Student: The target is a flavin reductase, the DIM6/NTAB family NADH-FMN oxidoreductase RutF from Micromonosporaceae: MVTTSTLGTDSFRTLLRRQAATVTVVTAPGSPPVGFTATSFTSVSLRPPLISFCLDRGSSSWPTLEQASHVGVHLLDERQQEIARTFATSGIDRFAAHTDWRLGPHGVPLLASPVAWLLCRVTDRVTAGDHAIVLAEPLDGQHDESRRPLLYHSGQYGAVAA

The starting design is a 67-residue minibinder: SDDFDLDFDPEFQFLMKQLTRLIVAIRQNNGGDFSELKAEVRELRRLFKEFLPEDSAMDKFIASLLS

Computed backbone of the complex, before any changes:
């Protein structure tokens, strides 16, 4: 007899913790520019092409992101753990001289040496409690087939084994 | 620092991705039947109540999507 029972909360949460996530940095133009490390990046549609990410509205990046018309999304390389930590650290100048970046179109900061980057136009911002969900349309991008992604899994940065 | 625990929490990220699916579906498909997707979101609301305390801003937002 088939029942309609649902997977228990503890079992489901345990299974979800097994997911690895791609580590990204989202950047936005401003005076000063901002950026933050995110594991929430995902594609949401092909027609129209849309991506999403979310962030805490208490983040130091939010006041600038709230106003930005364009953003950069960088899929970090396996060797970029330090960049990921920098853009996740409060109270520092994330765009200091040791961060290798350039101004891209629309003033969007583009970080050097990622697996890929996307230049996106923000199409919507949804206030979801203490977080915002940002939807954006990719306009341009590049990738480097020789690079492998930085992953986040079980509280640790990691990489695909060689 | 690791003081952004929710932003790196895979369970919270799963919840946020499913909410994003619902939002996009509603906005792209006027007049569509969202009963199955709303049922999924109701289950998520129940399963992830630690992130969605009753009457929290996030819980109220989700309730507004389901109404």
């Amino acid at each position: 007899m088939v029942t309609t029972s649902t997977l228990g909360t503890d079992s489901f949460r345990t299974l979800l913790r097994r997911q690895a996530a791609t580590v990204t940095v989202v950047t936005a133009p401003g005076s000063p520019p901002v950026g933050f490390t995110a594991t929430s990046f995902t594609s949401v549609s092909l027609r129209p092409p849309l991506i999403s990410f979310c962030l805490d509205r208490g983040s130091s990046s939010w006041p600038t992101l709230e106003q930005a018309s364009h953003v950069g999304v960088h899929l970090l390389d396996e060797r970029q753990q330090e960049i990921a930590r920098t853009f996740a650290t409060s109270g520092i100048d994330r765009f200091a001289a040791h961060t290798d970046w350039r101004l891209g179109p629309h003033g969007v900061p583009l970080l050097a040496s990622p697996v890929a980057w996307l230049l996106c136009r923000v199409t919507d911002r949804v206030t979801a409690g203490d977080h915002a969900i940002v939807l954006a349309e990719p306009l341009d991008g590049q990738h480097d087939e020789s690079r492998r992604p930085l992953l986040y899994h079980s509280g640790q940065y990691g990489a695909v084994a060689a | 620092s690791d003081d952004f625990d929710l932003d790196f929490d895979p369970e919270f990220q799963f919840l946020m991705k499913q909410l994003t699916r619902l939002i996009v579906a509603i906005r792209q498909n006027n007049g569509g039947d969202f009963s199955e997707l709303k049922a999924e979101v109701r289950e998520l609301r129940r399963l992830f109540k630690e992130f969605l305390p009753e009457d929290s801003a996030m819980d109220k937002f989700i309730a507004s999507l389901l109404s």

What does the site look like?

Tutor: The binder's first helix lies across a largely nonpolar patch on the target's strands, including V44, C54, V126, I133 and L135, beside H131. Its opening loop reaches target T39 and Y152, its first two helices meet a target helix bearing R13, L16 and R17, and its third covers target A128. Every structure and effect here is predicted, and none comes from a binding measurement.

Student: The start is our first baseline. Round one is F4G, at a loop position with no steady target contact. What happens?

Tutor: It scores about level with the baseline and is not kept. Glycine makes no lasting contact either, so the ring seems dispensable.

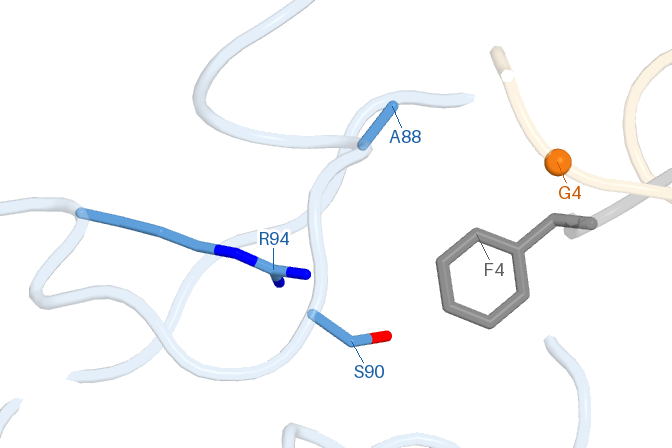
F4G near target A88, S90 and R94, with the old side chain gray, the new orange and target residues blue. Throughout, dashed lines are the polar contacts of just the one model drawn; the description keeps to bonds found in a majority of the models.

Student: Next come F8M, Q13W, K17S and E43F. Loop residue F8 rests on target T37, T39 and Y152. In helix 1, Q13 touches target S40 and K17 target T42, while E43 in helix 2 has no partner.

Tutor: The set comes out behind in the prediction. W13 reaches target S40, C54 and H131, but M8 and S17 lose their contacts, and binder D7 loses its hydrogen bond to H131. Those losses may outweigh the gain, though no mutation is isolated.

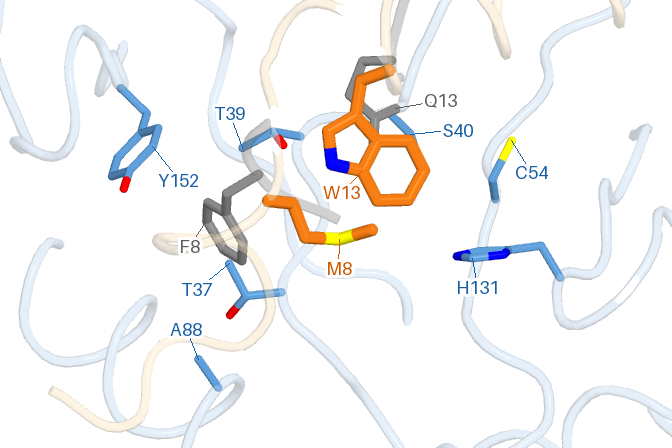
Q13W and F8M among target T37, T39, S40, C54, H131 and Y152.

Student: What about F4A, T20V, I26V and E36D? Only T20, in helix 1, touches the target, at I133.

Tutor: Together they score below the baseline. A4 meets target A88 and V20 adds target V44 and S52, but the binder shifts: its F8 leaves target T37 and T39, and its D7 lets go of target H131. The disturbed loop may be the cost.

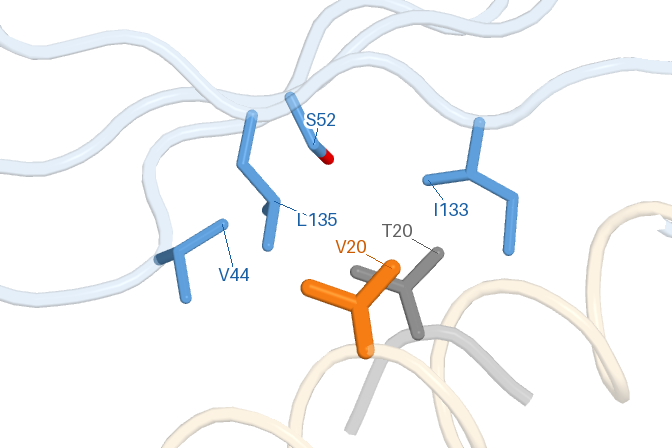
T20V beside target V44, S52, I133 and L135.

Student: Round four has F4S, K17E, R27Y and E43D. K17 lies against target T42, and R27, also in helix 1, forms a salt bridge with target D124.

Tutor: This falls far behind, and the prediction cannot place the binder reliably. Removing the salt bridge and reversing the charge at 17 are plausible causes that cannot be separated.

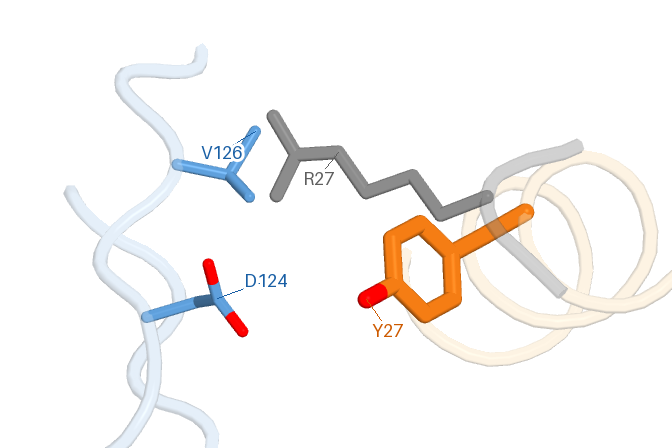
R27Y near target D124 and V126.

Student: And Q13L, F14S, I23G and L47I? The three helix 1 residues touch target S40, L16 and V126 respectively, and L47 in helix 2 touches target T9.

Tutor: They score far below the baseline, with no dependable binding arrangement. Serine and glycine strip away nonpolar surface, and glycine may also loosen the helix, but any of the four could contribute.

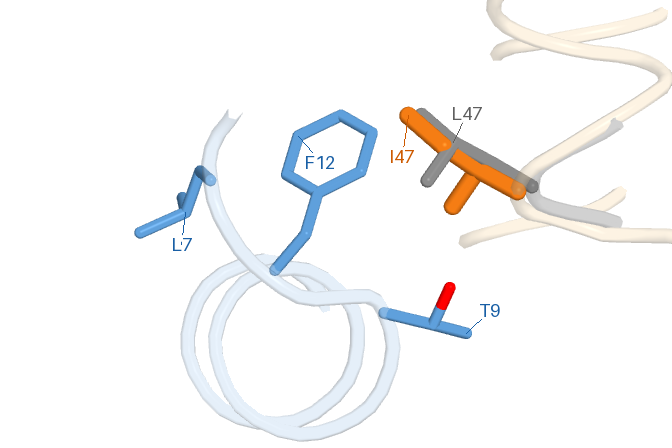
L47I, overlaid on the earlier design's pose, near target L7, T9 and F12.

Student: F12D comes alone. The binder's F12, in helix 1, leans on target H131.

Tutor: The variant lands far behind, its position on the target uncertain. A small, charged aspartate probably cannot replace an aromatic face against the histidine ring.

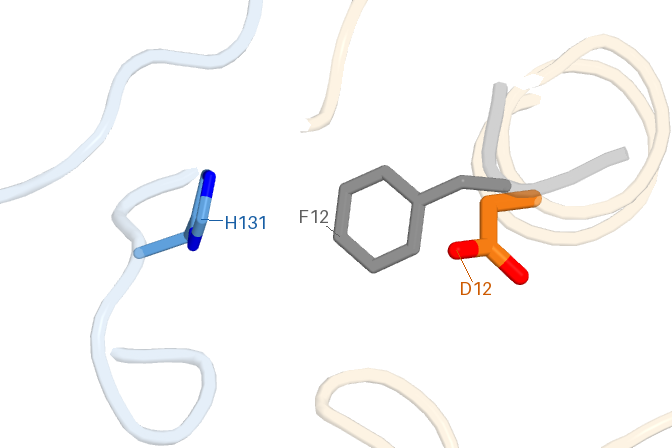
F12D next to target H131.

Student: Does F4R change anything at that unengaged loop position?

Tutor: The prediction is essentially unchanged, so the baseline stays. Arginine finds no steady partner, again suggesting a tolerant position.

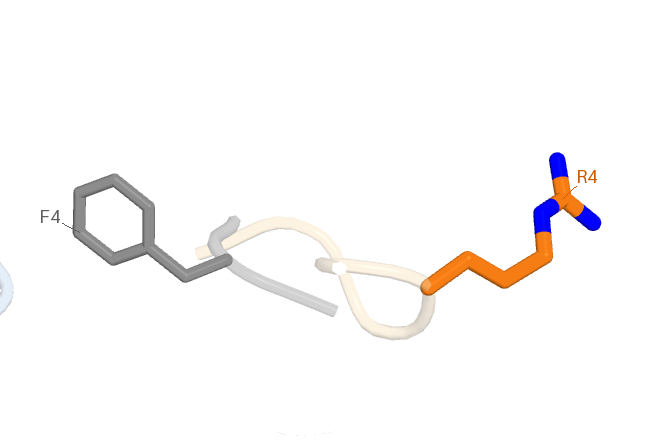
F4R, with the old binder overlaid on the new pose.

Student: Round eight brings D3S, E11I, E43K and A57S. E11 in helix 1 touches target L16 and makes salt bridges with target R13 and R17. Loop residue D3 grazes target A88, and A57 in helix 3 sits on target G129.

Tutor: It is roughly a tie, and nothing carries forward. I11 gives up the salt bridges but still lies against target R13 and L16, S57 brushes target G129 and D130, and binder Q28 gains a hydrogen bond to target S45. The bridges may be dispensable, or their loss may be offset.

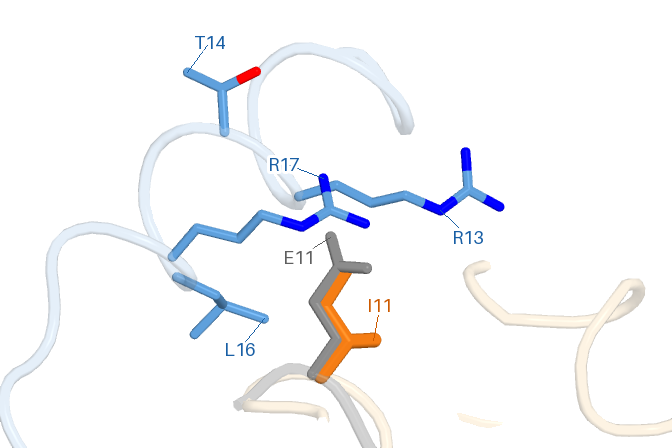
E11I among target R13, T14, L16 and R17.

Student: How does F12Y fare, at the ring that rests on target H131?

Tutor: It scores below the baseline. Y12 keeps that contact and hydrogen-bonds to H131, while binder D7 loses its own bond there. The hydroxyl may compete with the loop for the histidine.

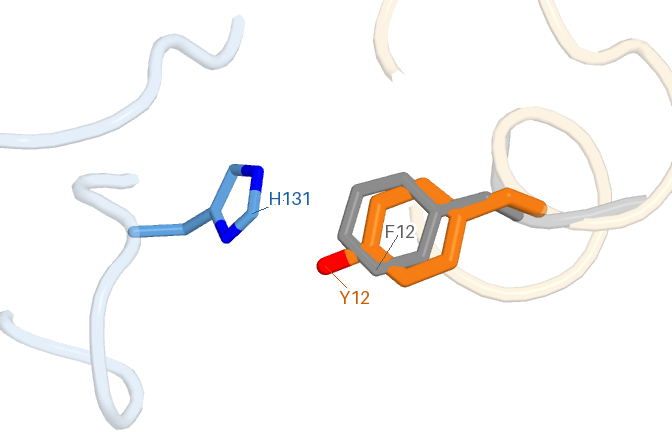
F12Y beside target H131.

Student: Then M16S, where the helix 1 methionine nestles against target C54 and I133?

Tutor: That comes out far behind, without a trustworthy placement. Serine is likely too short and polar for this nonpolar patch.

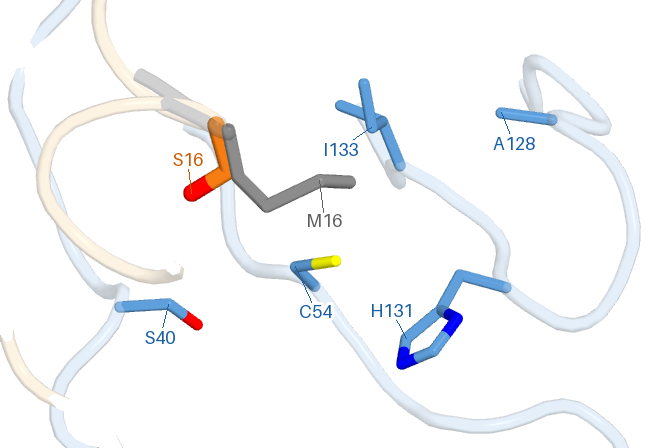
M16S near target S40, C54, A128, H131 and I133.

Student: F61V changes a helix 3 residue that covers target V126 and A128.

Tutor: It scores far below the baseline, and no clear complex emerges. Valine probably lacks the ring's reach, and it may also support the binder's fold less well.

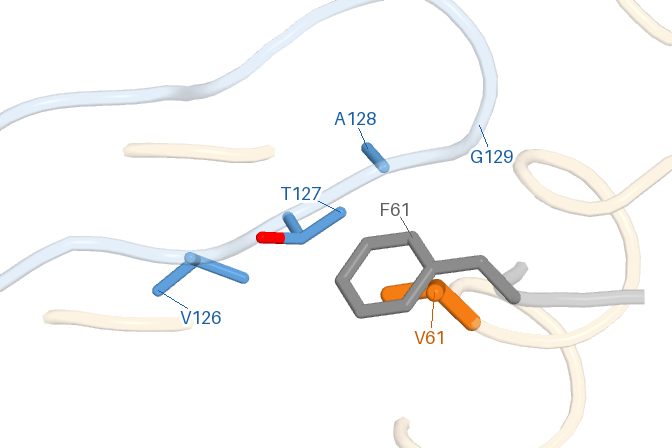
F61V alongside target V126, T127, A128 and G129.

Student: What of F14Y? F14, in helix 1, contacts target L16.

Tutor: It comes out about even and is not adopted. Y14 keeps L16 and adds the target's F12, so there appears to be room for a hydroxyl.

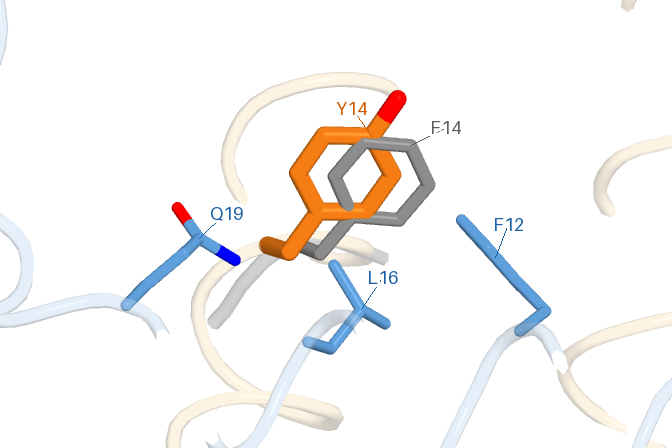
F14Y near target F12, L16 and Q19.

Student: Round thirteen is T20A, at the threonine touching target I133.

Tutor: This comes out ahead in the prediction and becomes the baseline. A20 only skims target V44, S52 and I133, but binder L19 now meets I133, binder R21 hydrogen-bonds to target T42, and binder F8 reaches target A88. Alanine favors helices, and its small size may let this one settle better. The earlier, bulkier valine fits that reading, though it came with other mutations.

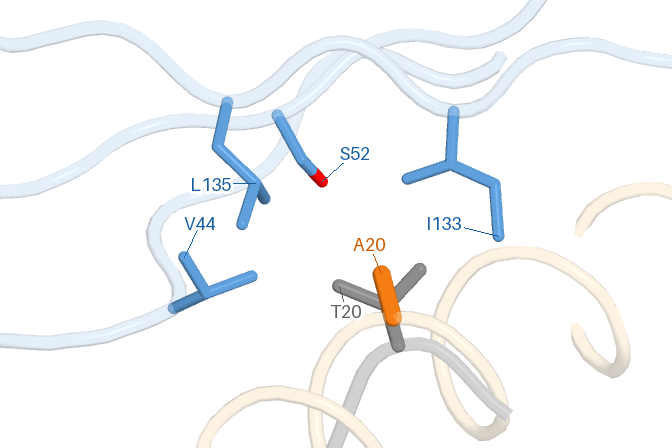
T20A beside target V44, S52, I133 and L135.

Student: On that baseline come D2Y, E11D, M16V and A57E. Loop residue D2 has no partner, E11 pairs with target R13 and R17, M16 touches target C54, H131 and I133, and A57 touches target G129.

Tutor: The combination scores far below it. D11 keeps only R13 and V16 loses H131, although E57 gains a salt bridge to target R57. Given M16S, I suspect the shorter residue at 16, but this round cannot establish that.

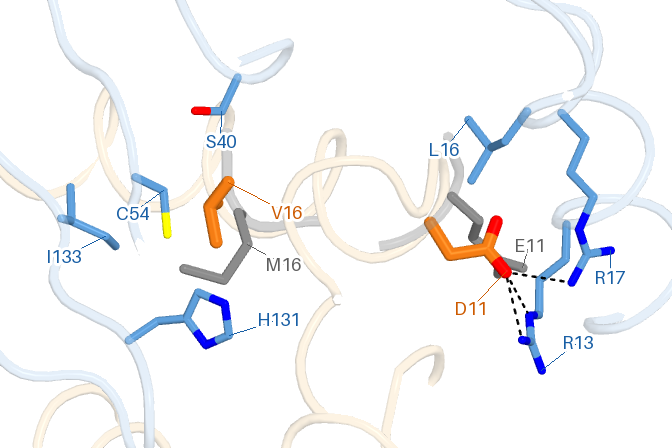
E11D and M16V among target R13, R17, C54, H131 and I133.

Student: And S56T, at a helix 3 position with no steady target contact?

Tutor: It scores above the baseline and is carried forward with T20A. T56 has no steady partner either. Binder P10 and Q13 regain contacts with target R17 and S40, respectively, that lapsed with T20A, but the contacts do not explain how threonine helps.

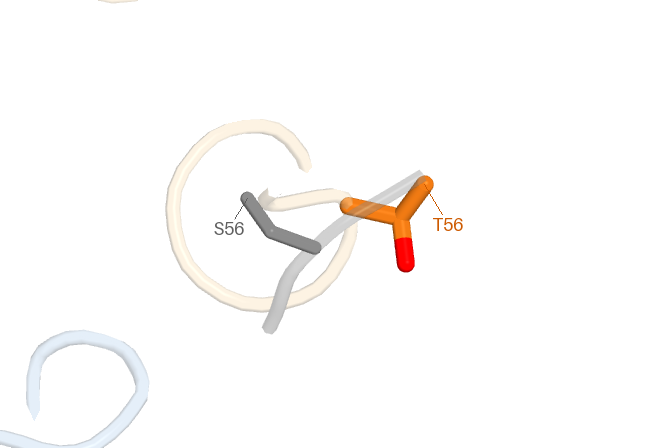
S56T on the binder.

Student: Now D7E, R21K, D55K and A57S. Loop residue D7 hydrogen-bonds to target H131 and, through backbone, to target T39. R21 in helix 1 grazes target V44, A57 grazes target G129, and loop residue D55 has no partner.

Tutor: The set comes out ahead, and all four are kept. E7 preserves both bonds, K21 rests more fully on V44, K55 forms a salt bridge with target D130, and S57 brushes G129 and D130. Binder F51 also engages target R13 and L16, while binder M58 moves from target A128 to H131. A positive charge near D130 plausibly helps, though the credit belongs to the group.

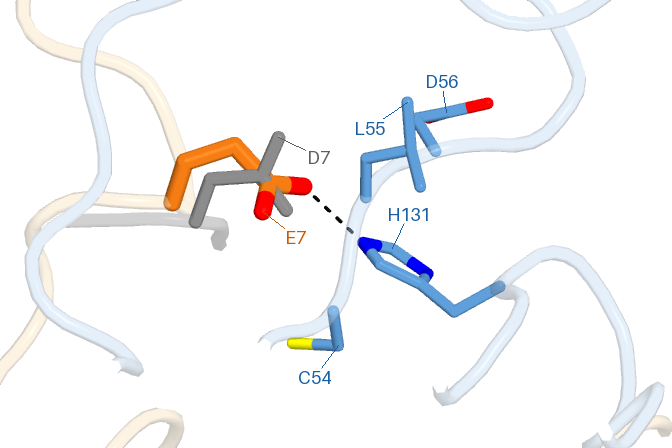
D7E near target C54, L55, D56 and H131.

Student: Which design is best overall?

Tutor: The one carrying D7E, T20A, R21K, D55K, S56T and A57S, which scores far above the start and has a confidently predicted interface: SDDFDLEFDPEFQFLMKQLAKLIVAIRQNNGGDFSELKAEVRELRRLFKEFLPEKTSMDKFIASLLS

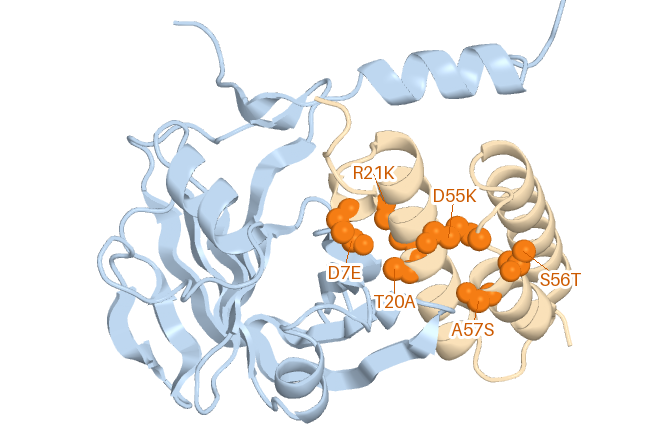
The final complex, with the target pale blue, the binder pale orange and side chains that differ from the start as orange spheres.

Student: So what does this target want from a binder?

Tutor: The predictions favor large nonpolar side chains at three binder positions: F12 against target H131, M16 against target C54 and I133, and F61 over target V126 and A128. They also favor a small alanine at 20 and, for unclear reasons, threonine at 56. Either phenylalanine or tyrosine suits binder position 14, and position 4 is tolerant.

With support only from grouped mutations, they favor F8 on target T37, T39 and Y152, I23 on target V126, an acidic residue at 7 bonding to target H131, and positive charges at 27 and 55 facing target D124 and D130. They argue against small or polar replacements for the three large anchors, and against even an added hydroxyl at binder position 12.